The target is a hemerythrin domain-containing protein.

Target sequence: MMTNDQHGPREDDRDDLLDELAYQHQQVTVLFSEIAGTPLGDPLRKELIEQVAELLSGHLLAEERHLHPLAAARLPNGEAVAARGRADHAAIEGLLGELLRLSATSAGFDRVVARLVEHTTGHMWSEEAQLFRPLRGAVAPRELDRLGEELRRTEALAPDTPRRRPPTVLPPDDLPPPEQGLRDRIRDFLTP

Starting binder: SDDIDDEFTEEYRSLRKRLAEILNSSDNDDDDPDDDDTDEETQKLTDELNDFYQEFQFFFWNNR

The predicted pose of the binder on its target:
């Protein structure tokens, strides 16, 4: 293996597709820890939830674009696993949509936060234990590297909507559309 | 089999089940005068679940 950085065939901090997705899982858990360190009812908990929603919106999309098709193509039960992943995404998106409509002082806000943490960690646990591990055995390392580069390229093209932007007014439709996915609801929430 | 992955999986599922049971009980039974105690226990279990998942992720990543 050649290890000279100026002449080497690989970068020292290269992350493949699964590394990038696991790092995004870590970012979610950091936000959950920050929420835990914030008193119940504190308005900061809502601001942190908005950051979670932004992060998860991109993360869940990345999994649907890159991870689920890979699993379906390379694992024996890949289509069933991808279907369970989409069901997990729908549950998480539903909880986020509910939280985005509530204030931090609303009755039940903190219990819905706990449900979000429970569902999201369950989803991430299942992916790492039951998808990432088998995929490392089924997919060549160079292919995972290439897919990681594709993920980073796709994320660089995503809209640069900072989480520090002021919240937009709620959507004009007060009924949350069940068919409207999380990504559309986040865009409506954040668009001035 | 009986490696560390199995141990983490059982512990994680136990924590998650305990939290889910509390959350379902609080939503379905509104006559409990100890809602503050339930909120504190809910928060504690939520933190434990997140912390335990972080430990699993650290271990998983270092053993791949």
């Amino acid at each position: 293996m050649m290890t000279n950085d100026q002449h080497g065939p690989r970068e020292d901090d290269r992350d493949d597709l699964l590394d990038e997705l696991a790092y995004q899982h870590q970012q979610v858990t950091v936000l959950f820890s920050e929420i835990a360190g914030t008193p119940l009812g504190d308005p900061l908990r809502k601001e942190l939830i908005e950051q979670v929603a932004e992060l998860l919106s991109g993360h869940l999309l990345a999994e649907e674009r890159h991870l689920h098709p890979l699993a379906a193509a390379r694992l024996p039960n890949g289509e069933a696993v991808a279907a369970r992943g989409r069901a997990d995404h729908a549950a998480i998106e539903g909880l986020l949509g509910e939280l985005l409509r509530l204030s931090a002082t609303s009755a039940g806000f903190d219990r819905v936060v706990a449900r979000l943490v429970e569902h999201t960690t369950g989803h991430m646990w299942s992916e790492e234990a039951q998808l990432f591990r088998p995929l490392r055995g089924a997919v060549a390392p160079r292919e995972l590297d290439r897919l990681g580069e594709e993920l980073r390229r796709t994320e660089a093209l995503a809209p640069d909507t900072p989480r520090r932007r002021p919240p937009t007014v709620l959507p004009p439709d007060d009924l949350p559309p069940p068919e409207q996915g999380l990504r559309d609801r986040i865009r409506d929430f954040l668009t001035p | 089999s009986d490696d560390i992955d199995d141990e983490f999986t059982e512990e994680y599922r136990s924590l998650r089940k305990r939290l889910a049971e509390i959350l379902n009980s609080s939503d379905n039974d509104d006559d409990d005068p100890d809602d503050d105690d339930t909120d504190e226990e809910t928060q504690k279990l939520t933190d434990e679940l997140n912390d335990f998942y972080q430990e699993f992720q650290f271990f998983f990543w270092n053993n791949r």

All structures and effects on binding described here were computed rather than measured, and may be mistaken.

## Candidate 1

Binder mutations Q43->N, Y53->F and F60->L were expected to hurt badly. In the starting design, Q43 had hydrogen-bonded to target R45, Y53 had lain against target T29, M124 and W125 while hydrogen-bonding to E128, and F60 had rested on target E128 and R133. The variant could not be placed reliably, so no contacts explained the failure. The starting design remained the running best.

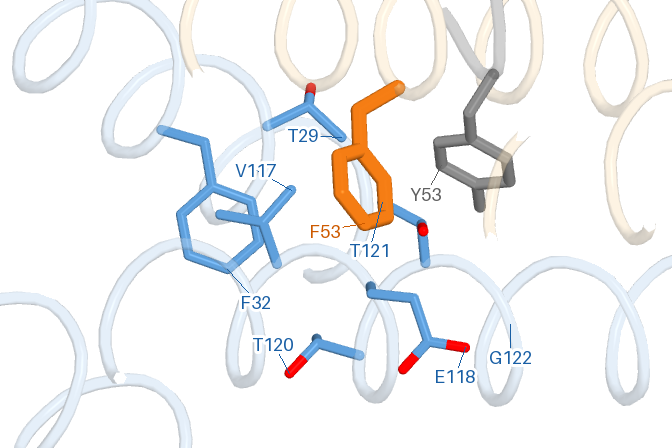
Y53->F laid onto the earlier pose near target T29, F32 and T121, with the old side chain gray, the new one orange and target residues blue. Each close-up shows one of several predicted models, with close polar atoms joined by dashes; the text follows the consensus of the predictions, so the two can differ.

## Candidate 2

With D36->Q, D39->L and Q43->N, the modelled interface improved. L39 gave up a salt bridge to target R111 and packed on D110, while binder D34 now paired with R111. The shorter N43 kept its contacts with target L40 and R45 and added a hydrogen bond to the backbone of target A36. Binder Q36 only grazed target L40. Removing two carboxylates from an acidic stretch while keeping a partner for R111 may have been favorable. This became the running best.

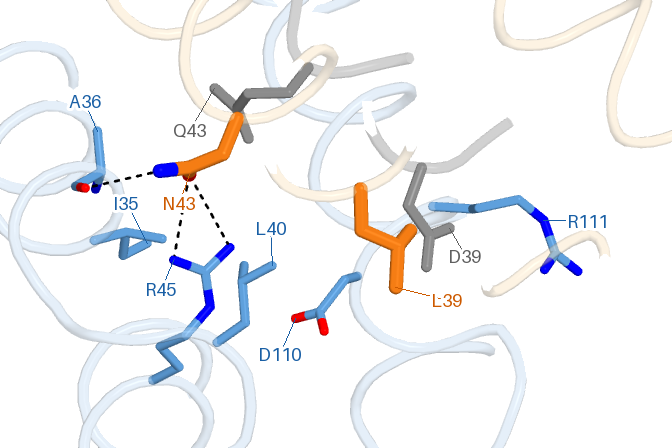
Q43->N and D39->L beside target A36, L40, R45, D110 and R111.

## Candidate 3

T42->F, L49->Q and Y53->M made the modelled interface deteriorate severely. Binder T42 had hardly reached target A114, L49 had packed on target E118, and Y53 had covered target H25, T29, M124 and W125. No dependable pose emerged. Losing the ring at 53 was a plausible cause, but so were added bulk at 42 and polarity at 49.

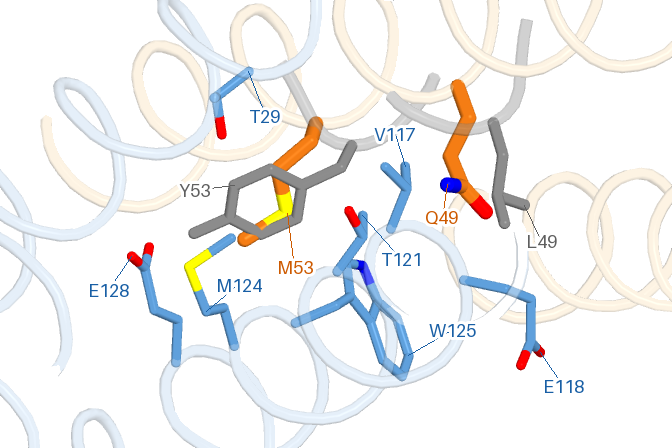
Y53->M and L49->Q among target T29, E118, M124 and W125.

## Candidate 4

The combination of R16->V, D27->E and W61->V was expected to hurt greatly. Binder R16 had formed a salt bridge with target E118, W61 had leaned on target A22, and D27 had no stable partner. Valine is short and a poor helix former, so two of them may have cost both reach and helical stability. Without a trustworthy pose, that remained conjecture.

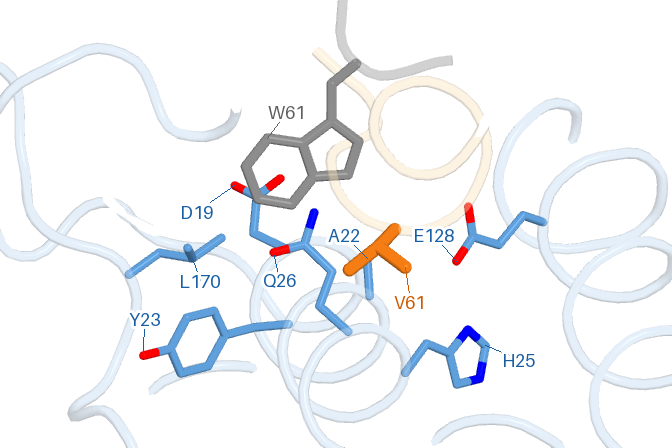
W61->V laid onto the earlier pose near target D19, A22 and Q26.

## Candidate 5

F58->L, F60->Y and N62->V left the modelled interface essentially unchanged. Binder positions 58 and 62 made no lasting contact with the target before or after. Y60 still packed on target R133 but no longer on E128, and binder W61 picked up target D19. The hydroxyl found no hydrogen-bond partner, and the mutations were not kept.

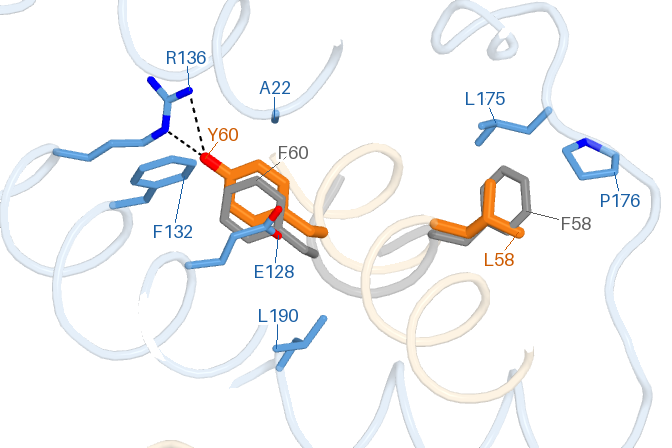
F60->Y and F58->L, with the old binder laid onto the new pose, near target A22, E128, F132 and R136.

## Candidate 6

D5->E, T42->A and F60->L were expected to help. Binder E5 preserved the salt bridge to target R133, A42 still just brushed target A114, and L60 covered target E128 and R133 as phenylalanine had. Elsewhere, binder D27 paired with target R111 and L39 packed against it. The mutated positions kept their partners, so their contacts did not explain the gain, though all three new residues favor helix more than the old. This was the new running best.

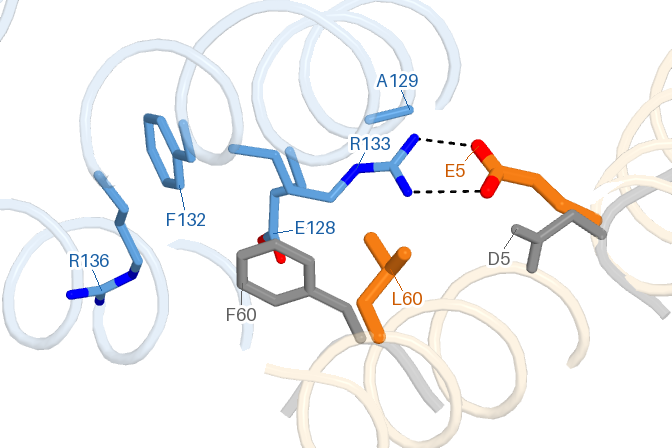
F60->L and D5->E next to target E128, A129 and R133.

## Candidate 7

The modelled interface deteriorated with T9->I, R16->Y and F56->W. Binder I9 packed on target W125, which threonine had only skimmed, and W56 kept the contacts with target W125 and A129. Y16 lay against target E118 and L182 but could not form the salt bridge. Binder L49 also lost target E118, and Y53 lost target H25. The added bulk may have disturbed the neighboring fit.

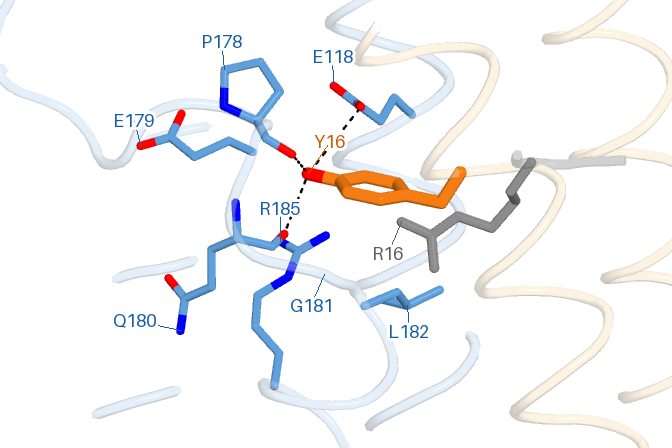
R16->Y beside target E118 and L182.

## Candidate 8

Together, D27->Y, L39->Y and N50->M were expected to hurt. Binder Y27 traded salt bridges with target R111 and R115 for packing on R111, and Y39 spread across target L40, D110 and R111. M50 reached further, to target S33 and T121, but lost the hydrogen bond to the T29 backbone. The binder shifted, and its Y12 stopped hydrogen-bonding to target T121. The larger side chains perhaps bought local packing at the expense of overall fit.

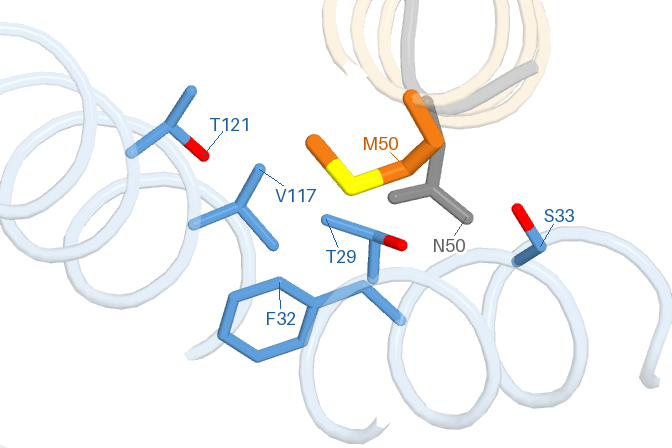
N50->M among target T29, F32, S33 and T121.

## Candidate 9

After Y12->R, L39->A and N50->R, the modelled interface deteriorated sharply. Binder Y12 had packed on and hydrogen-bonded to target T121 and G122, whereas R12 kept only its contact with W125. A39 lost target R111. R50 hydrogen-bonded to target S33 but gave up F32 and the bond to the T29 backbone. The binder moved, possibly because three footholds changed at once.

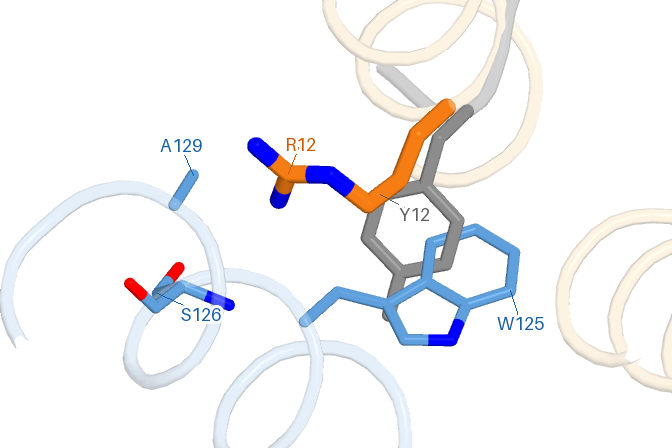
Y12->R, with the old binder laid onto the new pose, near target W125, S126 and A129.

## Candidate 10

T9->M, L19->K and L23->Q were expected to hurt severely. Binder T9 had been marginal at target W125, but L19 had packed on target E118, and L23 on target R111, A114 and R115. The variant found no convincing placement. Those charged target residues also have nonpolar stems, and replacing both leucines with polar side chains may have removed a useful hydrophobic face.

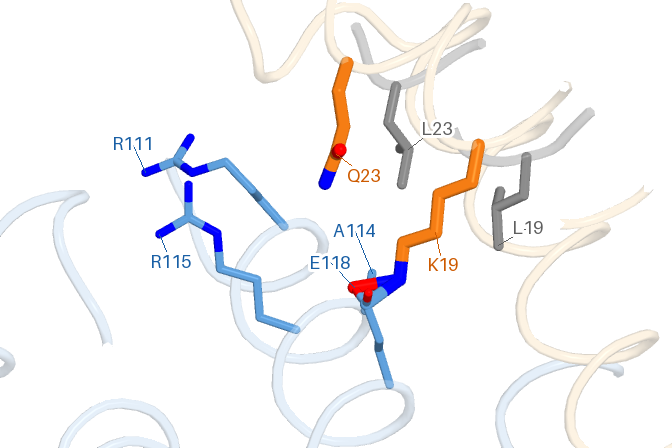
L19->K and L23->Q facing target R111, A114, R115 and E118.

## Candidate 11

A20->D, F52->V and Y53->F improved the modelled interface. Where alanine had made no steady contact, binder D20 formed a salt bridge to target R115, despite lying near the like charge of E118. The smaller V52 still packed on target W125. F53 lost the hydrogen bonds to target H25 and E128 but packed against both, along with T29, M124 and W125, suggesting that the ring mattered more than its hydroxyl.

This became the running best. It now held all three mutations of candidate 1, so their earlier failure apparently depended on the surrounding sequence.

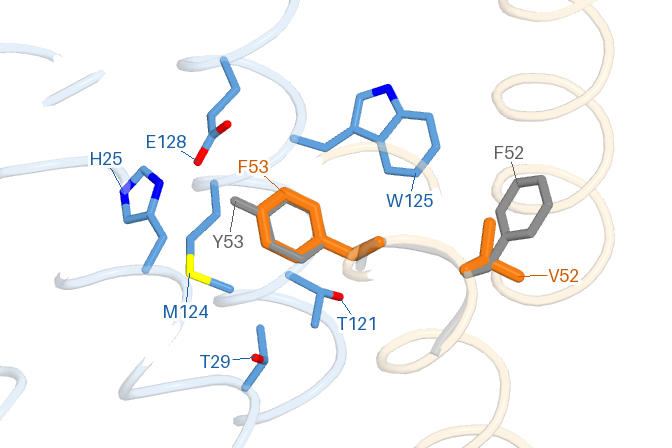
Y53->F and F52->V against target H25, T29, M124, W125 and E128.

## Candidate 12

D27->E, N50->V and Q54->R were expected neither to help nor to hurt. Binder E27 kept the salt bridge with target R115 but only packed on R111. V50 stayed on target T29 and F32 without the backbone hydrogen bond, while R54 added bonds to the T29 backbone and S33. Binder Y12 lost its hold on target T121. Gains and losses seemed to cancel, and the running best stood.

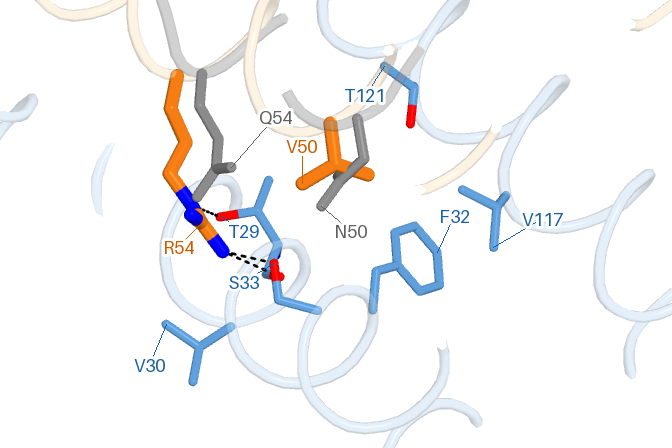
N50->V and Q54->R near target T29, F32 and S33.

## Candidate 13

The modelled interface held about level with R16->N, N43->L and D47->T. Binder N16 scarcely reached target E118. L43 kept the packing on target L40 but lost the hydrogen bonds to A36 and R45, and T47 sat on target A36 as aspartate had. New hydrogen bonds, from the binder's L23 backbone to target R115 and its N50 to target S33, may have compensated. None of the mutations was carried forward.

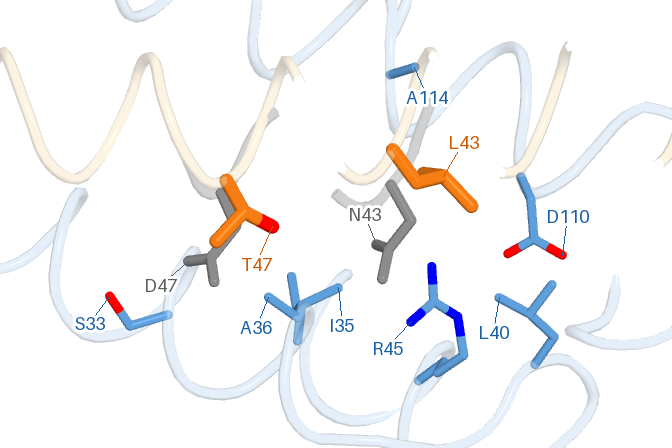
N43->L and D47->T beside target A36, L40 and R45.

## Candidate 14

Y12->K, D27->E and F56->Y made no appreciable difference to the modelled interface. Binder K12 retained only target W125, and E27 lost the salt bridges to target R111 and R115. In return, Y56 hydrogen-bonded to target R133, and binder L49 and F53 packed on target T121. The tyrosine at 12 thus seemed replaceable here, which cautioned against blaming candidate 9 on its loss alone. The running best stayed.

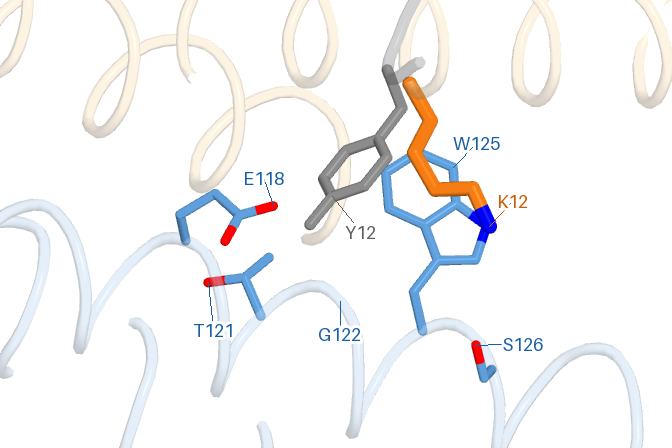
Y12->K near target T121, G122 and W125.

## Candidate 15

With R16->N, N24->D and F53->W, the modelled interface neither improved nor deteriorated noticeably. Binder N16 again lost the salt bridge to target E118, and D24 only grazed target R115, to which asparagine had hydrogen-bonded. W53 hydrogen-bonded to target T29 and exchanged packing on H25 for T121, while binder N50 lost target F32. The site appeared to accept a larger ring, without net benefit, and the mutations were dropped.

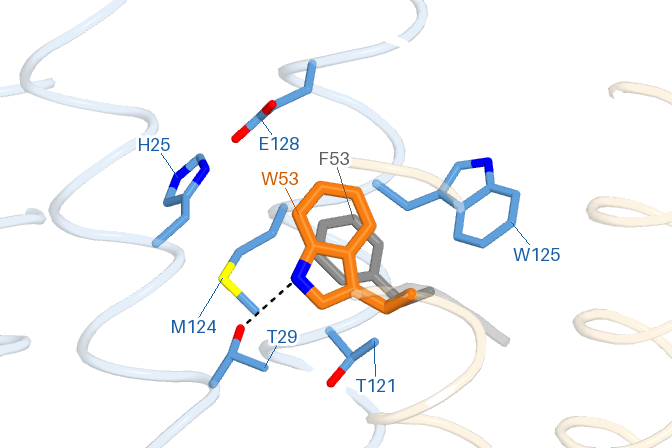
F53->W among target H25, T29, T121, M124, W125 and E128.

## The overall best

Candidate 11 was the best design, with a confidently modelled interface far better than the starting one. It combined the mutations of candidates 2, 6 and 11, none of which was tested alone.

Final binder: SDDIEDEFTEEYRSLRKRLDEILNSSDNDDDDPDDQDTLEEANKLTDELNDVFQEFQFFLWNNR

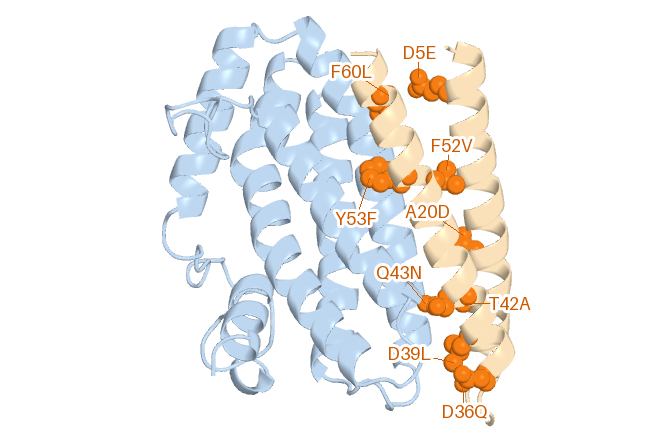
The whole final complex, with the target pale blue, the binder pale orange and side chains that differ from the start as orange spheres.

## What this target wants

The predictions favored two binder helices enclosing target W125 with hydrophobic side chains, here F8, Y12, V52, F53 and F56. Binder position 53 suited an aromatic ring, with the hydroxyl optional, while valine sufficed at 52 and leucine at 60. Binder L19, L23 and L39 covered the target stretch from D110 to E118.

Around that core, the predictions favored acidic binder residues at 5, facing target R133, and at 20, 27 and 34, facing target R111 and R115. Short amides at binder 43 and 50 reached the target backbone at A36 and T29, and Q57 hydrogen-bonded to target A22 and E128. The polar contacts of binder 12, 16, 43 and 50 could each be traded without net loss in some candidate.

Best avoided, though always seen alongside other mutations, were polar replacements for the binder leucines at 19, 23 and 49, loss of the ring at 53, valine at 16 and 61, and bulkier residues at 16, 39, 42 and 50.